The target was an immunity protein 35 domain-containing protein from Alphaproteobacteria, possibly a single domain of it: MNEETATAAFTAFLVRKQTALGEELGRVPIPAERLSAGWAFYYQSSAYLETGNFGDQLVGLGPAVIKDDGTVIEGGSLDRQPEKLLSREG

The starting binder was a 118-residue nanobody: EVQLVESGGGLVQPGGSLRLSCAASGFTLSDYYVSWVRQAPGKGLEWIGRIDTGGTISYNPSLQSLVTISRDNSKNTLYLQMNSLRAEDTATYYCAREDRRILLLDYWGQGTTVTVSS

Modelled complex:
Amino acid sequence: MNEETATAAFTAFLVRKQTALGEELGRVPIPAERLSAGWAFYYQSSAYLETGNFGDQLVGLGPAVIKDDGTVIEGGSLDRQPEKLLSREG
Amino acid sequence: EVQLVESGGGLVQPGGSLRLSCAASGFTLSDYYVSWVRQAPGKGLEWIGRIDTGGTISYNPSLQSLVTISRDNSKNTLYLQMNSLRAEDTATYYCAREDRRILLLDYWGQGTTVTVSS
């Protein structure tokens, strides 16, 4: 899966996640991370991305992994190695 | 190996005080933003405060009068002093390190439990 397609899948995930949380979310502005068989993205509240104020930071978030087969894996704060999420079923 | 280990929790009466410790290993505490976060039973995560790499401390305004964060760099340890404790302060207290590239708390301790009860 190329980066453009993975980014589209991540954006769709982000919309679903922000609806579930009731909080506007944004992509952390770093390059998408290429994994052995997928892509990793990071995200945070739009407020924190804009302000840097500690009180706006969401806690408990982790990487979002888009596998090359199109599966979306939501990681948590303990999923520090996104490569390991590739073995998880979505 | 990055680790954070909280300690100092326990049972305390209302109006009491506790000092929690967060011992860091595998990294230098002063090189990272490090936060205190708590979770009351059945509730979401609530941040308490953060110390920056330069030693600047930021607090949740609703808790600022009840807590003091300090750091001892020679022991690589972060502290949370809590005073005038109430039943609503019953929670598991965590320290967590921020990865400034991804803007997420990437390493958490196991937590230490504080119970405020008569």

The target site combined helical residues (Tyr48, Phe54), strand residues (Tyr42, Gln44) and loops, including Gln57 to Gly62 and the stretch around Ser77 and Arg80. Numbering runs sequentially along each chain rather than by an antibody scheme.

All structures and binding effects here were predicted, so experiments might show something different. Each variant was built on the best design so far, called the reference, and compared with it.

## Variant 1: positions 100 and 105

Mutating Arg100 to Tyr and Leu105 to Val made the binder less sticky in the prediction. In CDR3, Arg100 had hydrogen-bonded to target Tyr48 while Leu105 rested against target Val59. No reliable complex emerged, so neither mutation could be singled out.

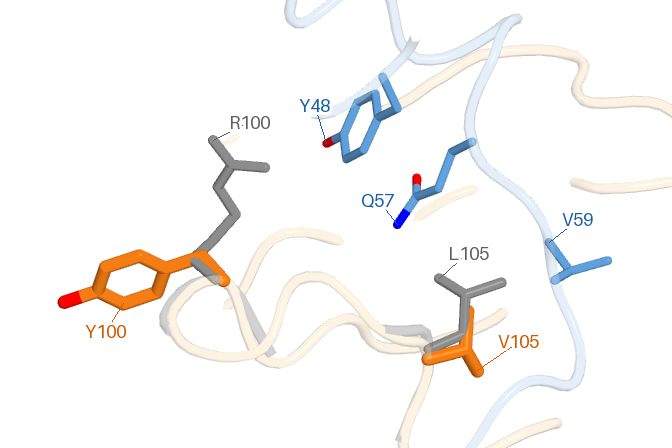
Arg100 to Tyr and Leu105 to Val, with old side chains gray, new ones orange, and target Tyr48, Gln57 and Val59 blue. Here and below, any dashes link polar atoms that lie close in one sampled model; some don't hold up in repeat predictions, and the text doesn't count them.

## Variant 2: positions 50 and 106

Carrying Arg50 to Val and Asp106 to Ser, the binder was predicted to far outperform the reference. In CDR2, Val50 gave up a hydrogen bond to target Tyr48 but stayed against Phe54, where binder Tyr33 and Glu98 now joined it. Asp106 had only grazed the target, whereas Ser106 lay against Arg80 and made a backbone hydrogen bond to it. Either mutation could have driven the gain, and both were kept.

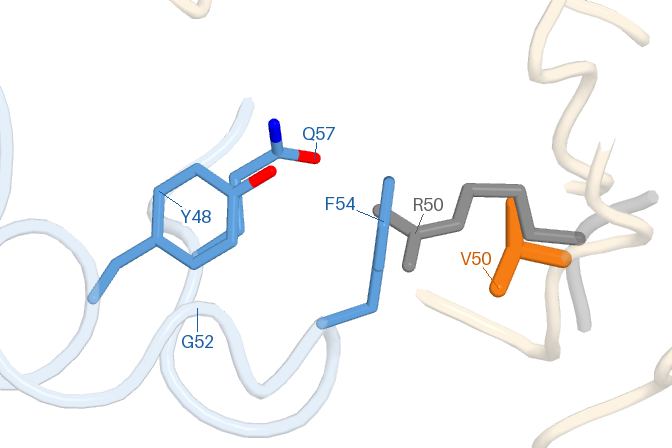
Arg50 to Val beside target Tyr48 and Phe54.

## Variant 3: positions 104 and 106

Leu104 to Phe with Ser106 to Gly was expected to leave the binder far less able to bind, and gave no dependable structure. Leu104 had nestled against target Tyr42, Leu61 and Gly62. A ring may have fitted poorly there, or glycine may have loosened the backbone that held target Arg80.

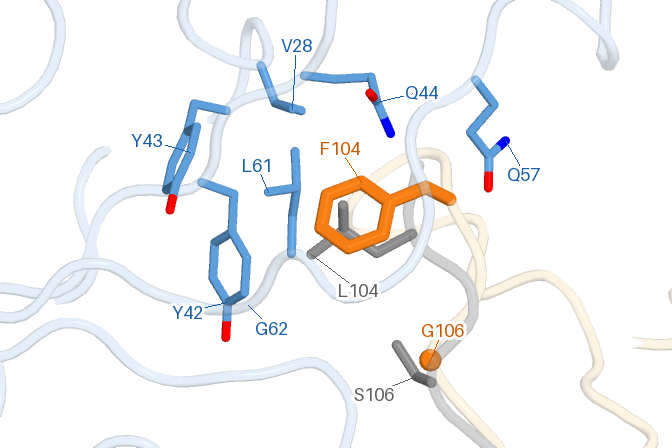
Leu104 to Phe and Ser106 to Gly, with target Tyr42, Leu61 and Gly62.

## Variant 4: positions 100 and 105

With Arg100 to Asn and Leu105 to Trp in place, predicted binding fell sharply, and the binder's placement became uncertain. Asparagine may have been too short to keep arginine's bond to target Tyr48, or tryptophan too bulky for leucine's spot on target Val59.

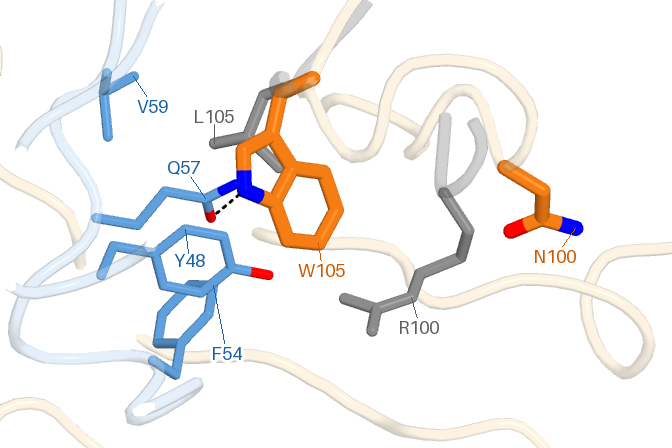
Arg100 to Asn and Leu105 to Trp near target Tyr48 and Val59.

## Variant 5: positions 98 and 104

Glu98 to Met and Leu104 to Ser rendered the modelled binder much less sticky. Methionine still touched target Phe54 but lost glutamate's hydrogen bonds to Tyr48 and Gln57. Serine traded leucine's nonpolar packing for a hydrogen bond to the backbone of target Leu61. Both losses plausibly mattered.

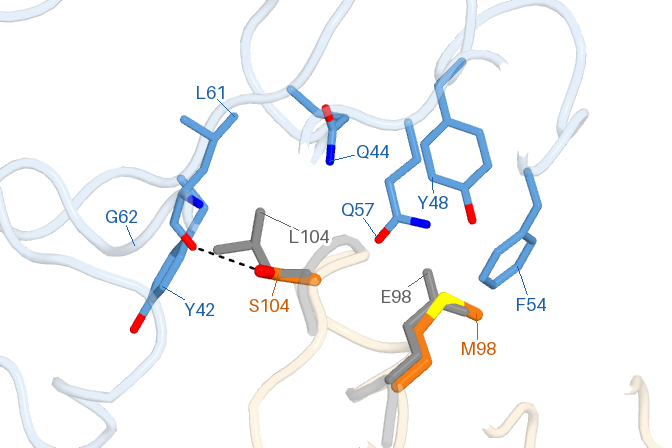
Glu98 to Met and Leu104 to Ser among target Tyr48, Phe54, Gln57 and Leu61.

## Variant 6: positions 50 and 102

A binder bearing Val50 to Arg and Ile102 to Thr fell far short of the reference in predicted binding. Arg50 hydrogen-bonded to target Tyr48 and the Gly52 backbone, but binder Tyr33 and Glu98 came away from target Phe54. Thr102 still met target Tyr42, though with less nonpolar surface to offer. The added hydrogen bonds did not rescue the pair.

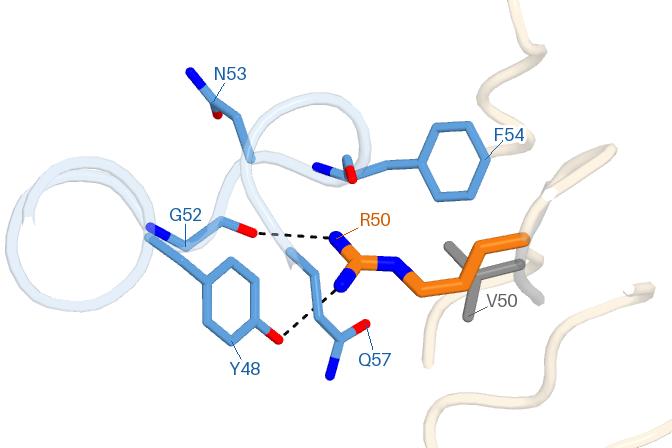
Val50 to Arg beside target Tyr48, Gly52 and Phe54.

## Variant 7: positions 103 and 106

Leu103 to His with Ser106 to Trp was predicted to weaken binding greatly, and no trustworthy complex resulted. Leu103 had touched target Val28 and made a backbone hydrogen bond to Gln44. Polar histidine may have suited that spot poorly, or tryptophan may have crowded target Arg80.

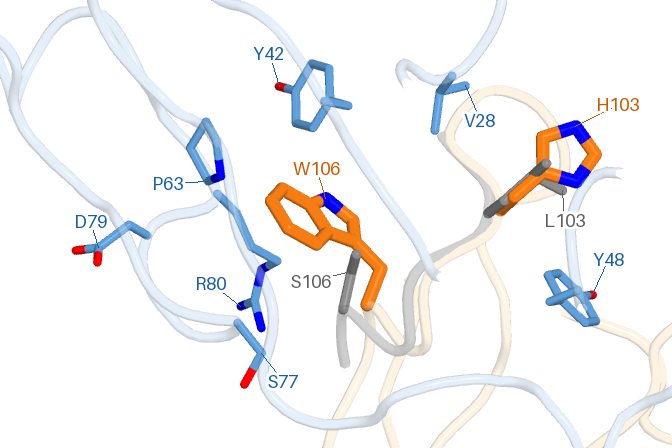
Leu103 to His and Ser106 to Trp, with target Val28, Tyr42 and Arg80.

## Variant 8: positions 33 and 50

With Tyr33 to Ile and Val50 to Gly, computed binding rose. Ile33 in CDR1 kept the contact with target Phe54, while Gly50 hardly reached it. Binder Asp52 and Ser58 now met that ring, although Glu98 lost its contacts with both the ring and target Tyr48. Smaller side chains perhaps let Phe54 settle against more of CDR2. This became the reference.

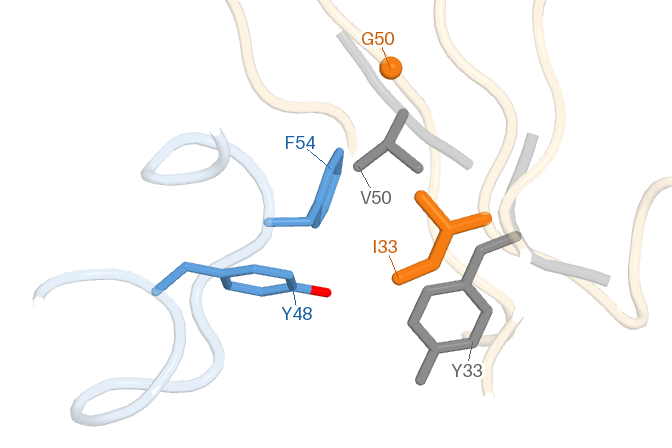
Tyr33 to Ile and Val50 to Gly near target Tyr48 and Phe54.

## Variant 9: position 58

Ser58 to Asn made the binder stickier in the prediction. Asparagine stayed against target Phe54 and added a hydrogen bond to Asn53, probably thanks to the longer reach of its amide. The mutation was carried forward.

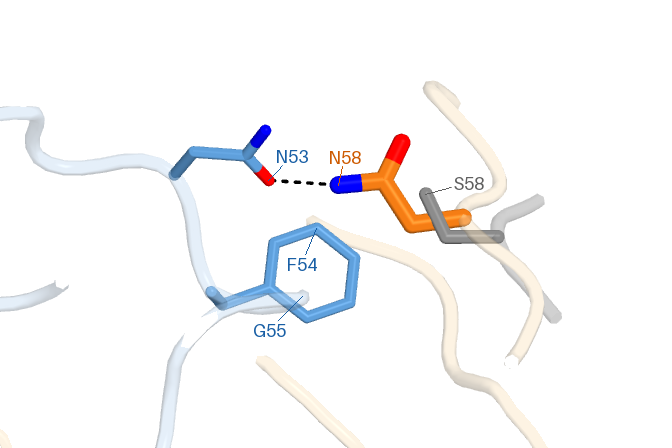
Ser58 to Asn beside target Asn53 and Phe54.

## Variant 10: positions 51 and 58

With Ile51 to Gly and Asn58 to Tyr, the binder was predicted to underperform the reference. Tyr58 kept target Phe54 but lost the bond to Asn53. Position 51 scarcely met the target either way, though glycine could have made CDR2 floppier.

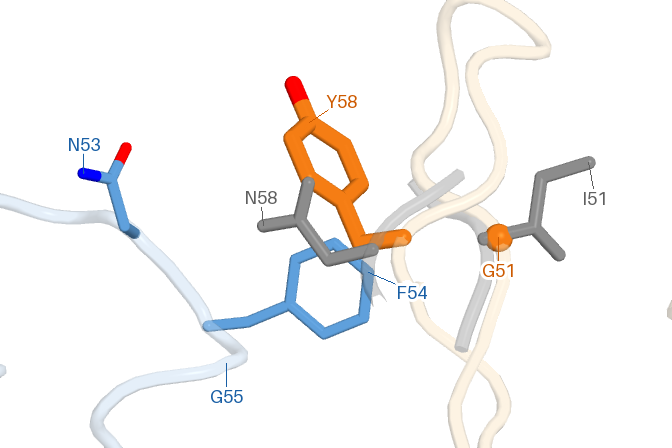
Ile51 to Gly and Asn58 to Tyr near target Asn53 and Phe54.

## Variant 11: position 102

Ile102 to Pro was expected to leave the binder much less able to bind. Isoleucine had leaned on target Tyr42, and the variant could not be placed reliably. Proline's restricted backbone may have distorted CDR3.

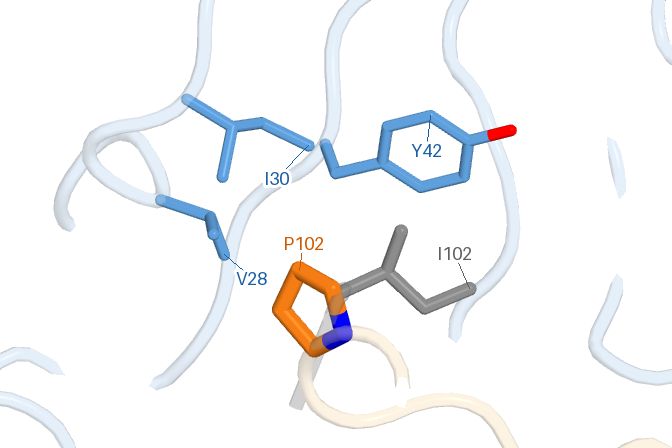
Ile102 to Pro beside target Val28, Ile30 and Tyr42.

## Variant 12: positions 56 and 102

With Thr56 to Val and Ile102 to Arg in place, predicted binding stayed about level. Position 56 remained at the fringe of the interface. Arg102 preserved the packing against target Tyr42, hydrogen-bonded to it and formed a salt bridge with Glu33. The cost of pulling charged groups out of water may have offset those bonds. The reference was unchanged.

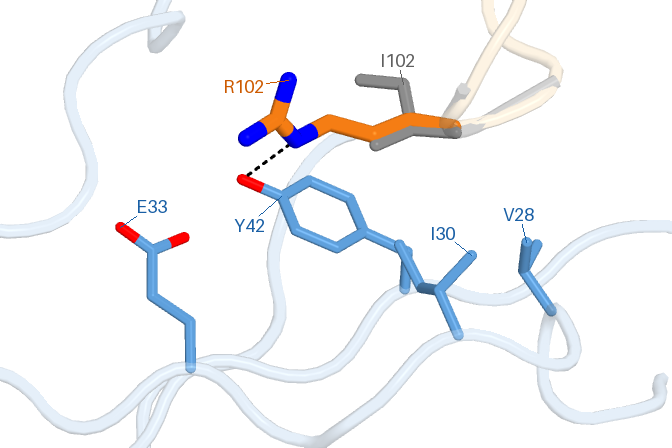
Ile102 to Arg with target Glu33 and Tyr42.

## Variant 13: positions 33 and 50

Ile33 to Leu and Gly50 to Pro left the modelled binder far less sticky. Both new residues contacted target Phe54, but binder Asn58 lost its hold on Asn53 and Phe54, and binder Leu104 left target Tyr42. Refilling position 50 or stiffening its backbone may have shifted the fit.

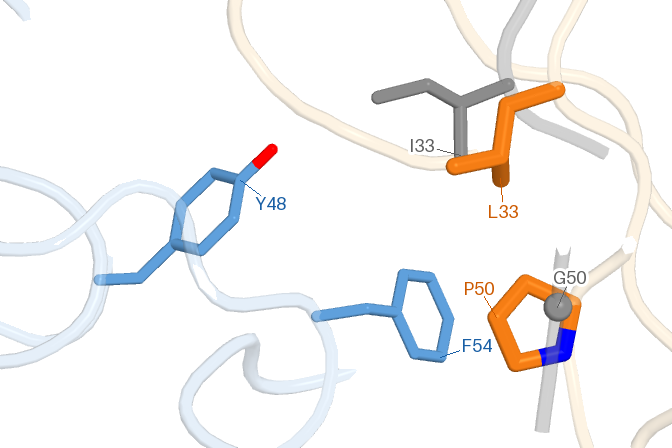
Ile33 to Leu and Gly50 to Pro near target Tyr48 and Phe54.

## Variant 14: positions 52 and 105

Carrying Asp52 to Glu and Leu105 to Val, the binder trailed far behind the reference in computed binding. Glu52 still met target Phe54. Val105 kept target Val59 but lost leucine's contact with Gln57 and its backbone hydrogen bond to Ser77, suggesting that a short, branched residue fitted poorly. New hydrogen bonds from binder Leu103 and Trp108 did not compensate.

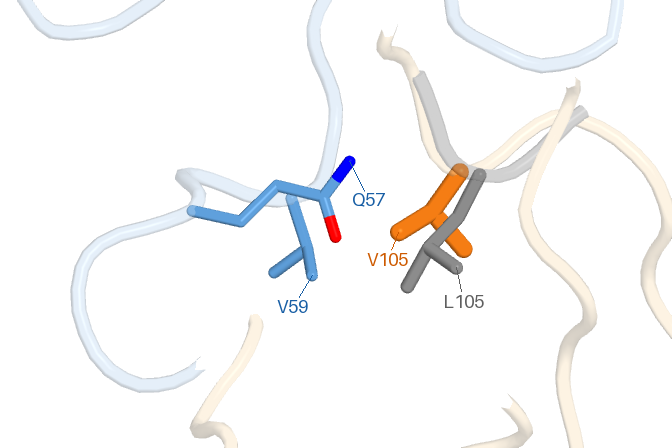
Leu105 to Val beside target Gln57 and Val59.

## Variant 15: position 106

Ser106 to Lys was predicted to impair binding severely. Lysine still touched target Arg80, but the backbone hydrogen bond disappeared, and binder Leu105 and Tyr107 lost their links to target Ser77 and Arg80, respectively. Repulsion between the positive charges was a plausible cause.

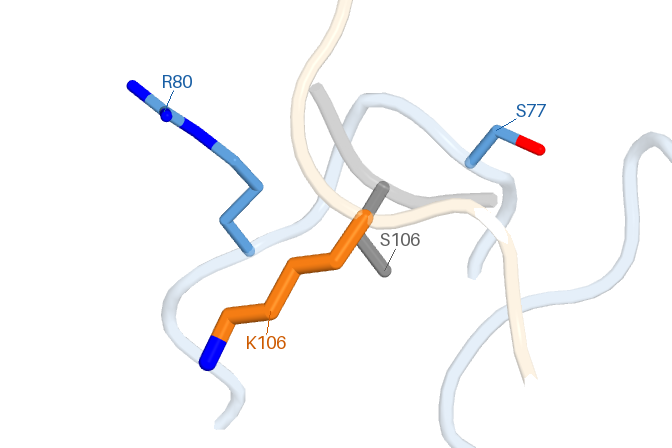
Ser106 to Lys near target Ser77 and Arg80.

## Variant 16: position 35

With Ser35 to Thr, modelled binding dropped steeply. This CDR1 serine had only brushed target Gln57, and threonine made no lasting contact. Binder Leu105 lost its backbone bond to target Ser77, but the contacts did not explain so large an effect.

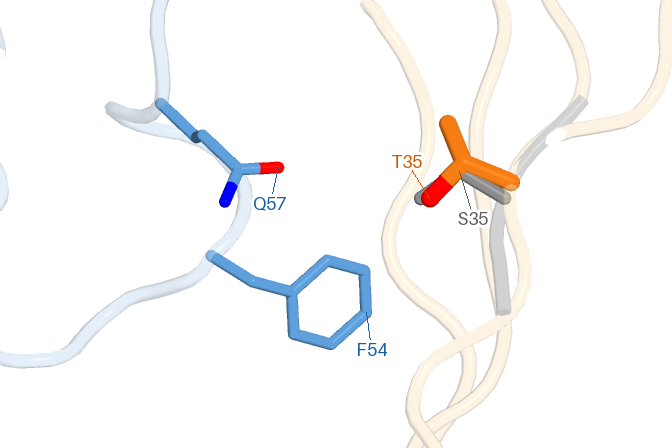
Ser35 to Thr with target Phe54 and Gln57.

## Variant 17: positions 58 and 105

Asn58 to Val and Leu105 to Tyr strengthened the binder's predicted grip. Val58 kept target Phe54 while giving up the bond to Asn53. Tyr105 lost the backbone bond to target Ser77 but still covered Gln57 and Val59, and now hydrogen-bonded to Gln57. Binder Glu98 also regained bonds to target Tyr48 and Gln57. A ring with a polar tip may have suited this mixed surface, though neither mutation was tested alone. Both were kept.

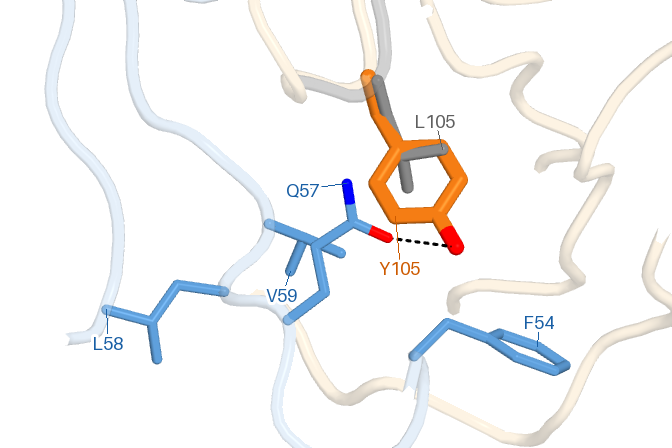
Leu105 to Tyr beside target Gln57 and Val59.

## Variant 18: position 102

The binder carrying Ile102 to Gln was predicted to bind far worse than the reference. Glutamine still touched target Tyr42, yet binder Glu98 lost its bonds to target Tyr48 and Gln57, and binder Ser106 its bond to target Arg80. The mutation seemed to unsettle CDR3 more widely.

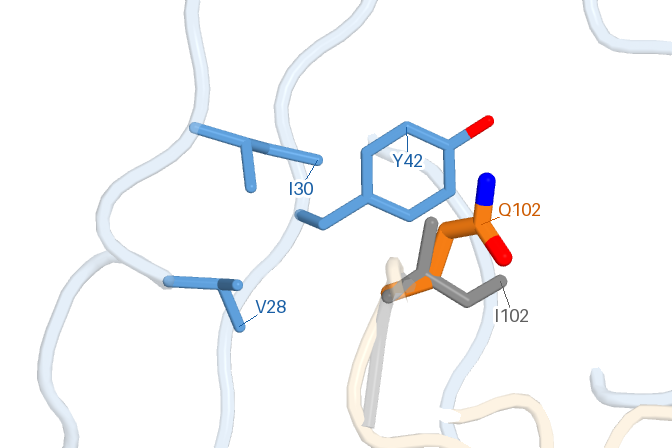
Ile102 to Gln near target Val28, Ile30 and Tyr42.

## Variant 19: positions 35 and 104

Ser35 to Asn with Leu104 to Asp was expected to leave a far weaker binder, with no credible bound structure. Aspartate put a charge where leucine had lain against target Leu61 and Gly62, which was probably costly. Enlarging Ser35, which only skimmed target Phe54, may also have hurt.

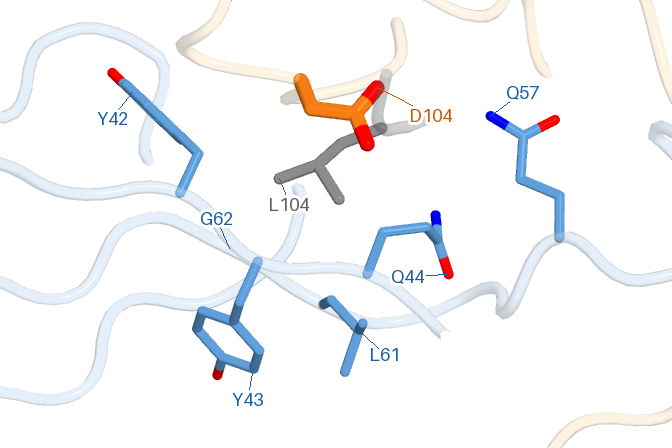
Leu104 to Asp, laid onto the reference's pose, with target Tyr42, Leu61 and Gly62.

## The resulting design

Variant 17 was the best overall, with far better predicted binding than the start. It carried Tyr33 to Ile, Arg50 to Gly, Ser58 to Val, Leu105 to Tyr and Asp106 to Ser.

Its sequence was: EVQLVESGGGLVQPGGSLRLSCAASGFTLSDYIVSWVRQAPGKGLEWIGGIDTGGTIVYNPSLQSLVTISRDNSKNTLYLQMNSLRAEDTATYYCAREDRRILLYSYWGQGTTVTVSS

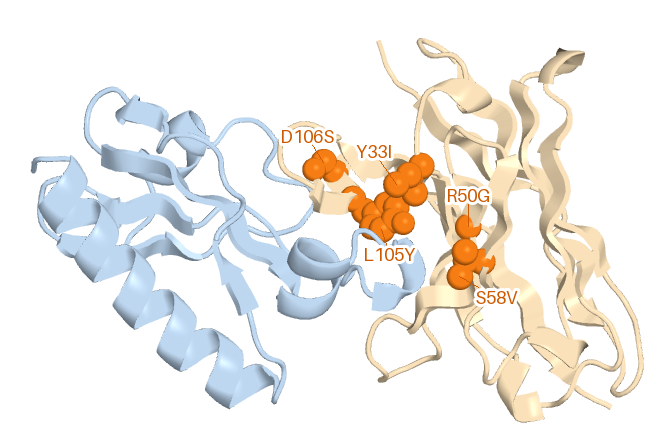
The final complex, with the target pale blue, the binder pale orange and side chains that differ from the start as orange spheres.

Around target Phe54, the predictions favored a small residue at binder position 50, with Ile33, Trp47, Asp52 and Val58 surrounding the ring. Nonpolar framework residues Val37, Leu45 and Trp47 covered target Val59, and Trp108 met target Ser77 and Leu78.

In CDR3, they favored a nonpolar run: Ile102 on target Tyr42, Leu103 on target Val28 and Tyr48, and Leu104 on target Leu61 and Gly62. Hydrogen bonds flanked it, from Glu98 to target Tyr48 and Gln57, from Tyr105 to target Gln57, and through the backbone between the small Ser106 and target Arg80.

The clearest things to avoid, each predicted to hurt alone, were threonine at binder position 35, lysine at 106, and proline or glutamine at 102, where arginine appeared tolerable. Paired mutations argued more tentatively against arginine or proline at 50, valine or tryptophan at 105, and replacing Glu98, Arg100, Leu103 or Leu104.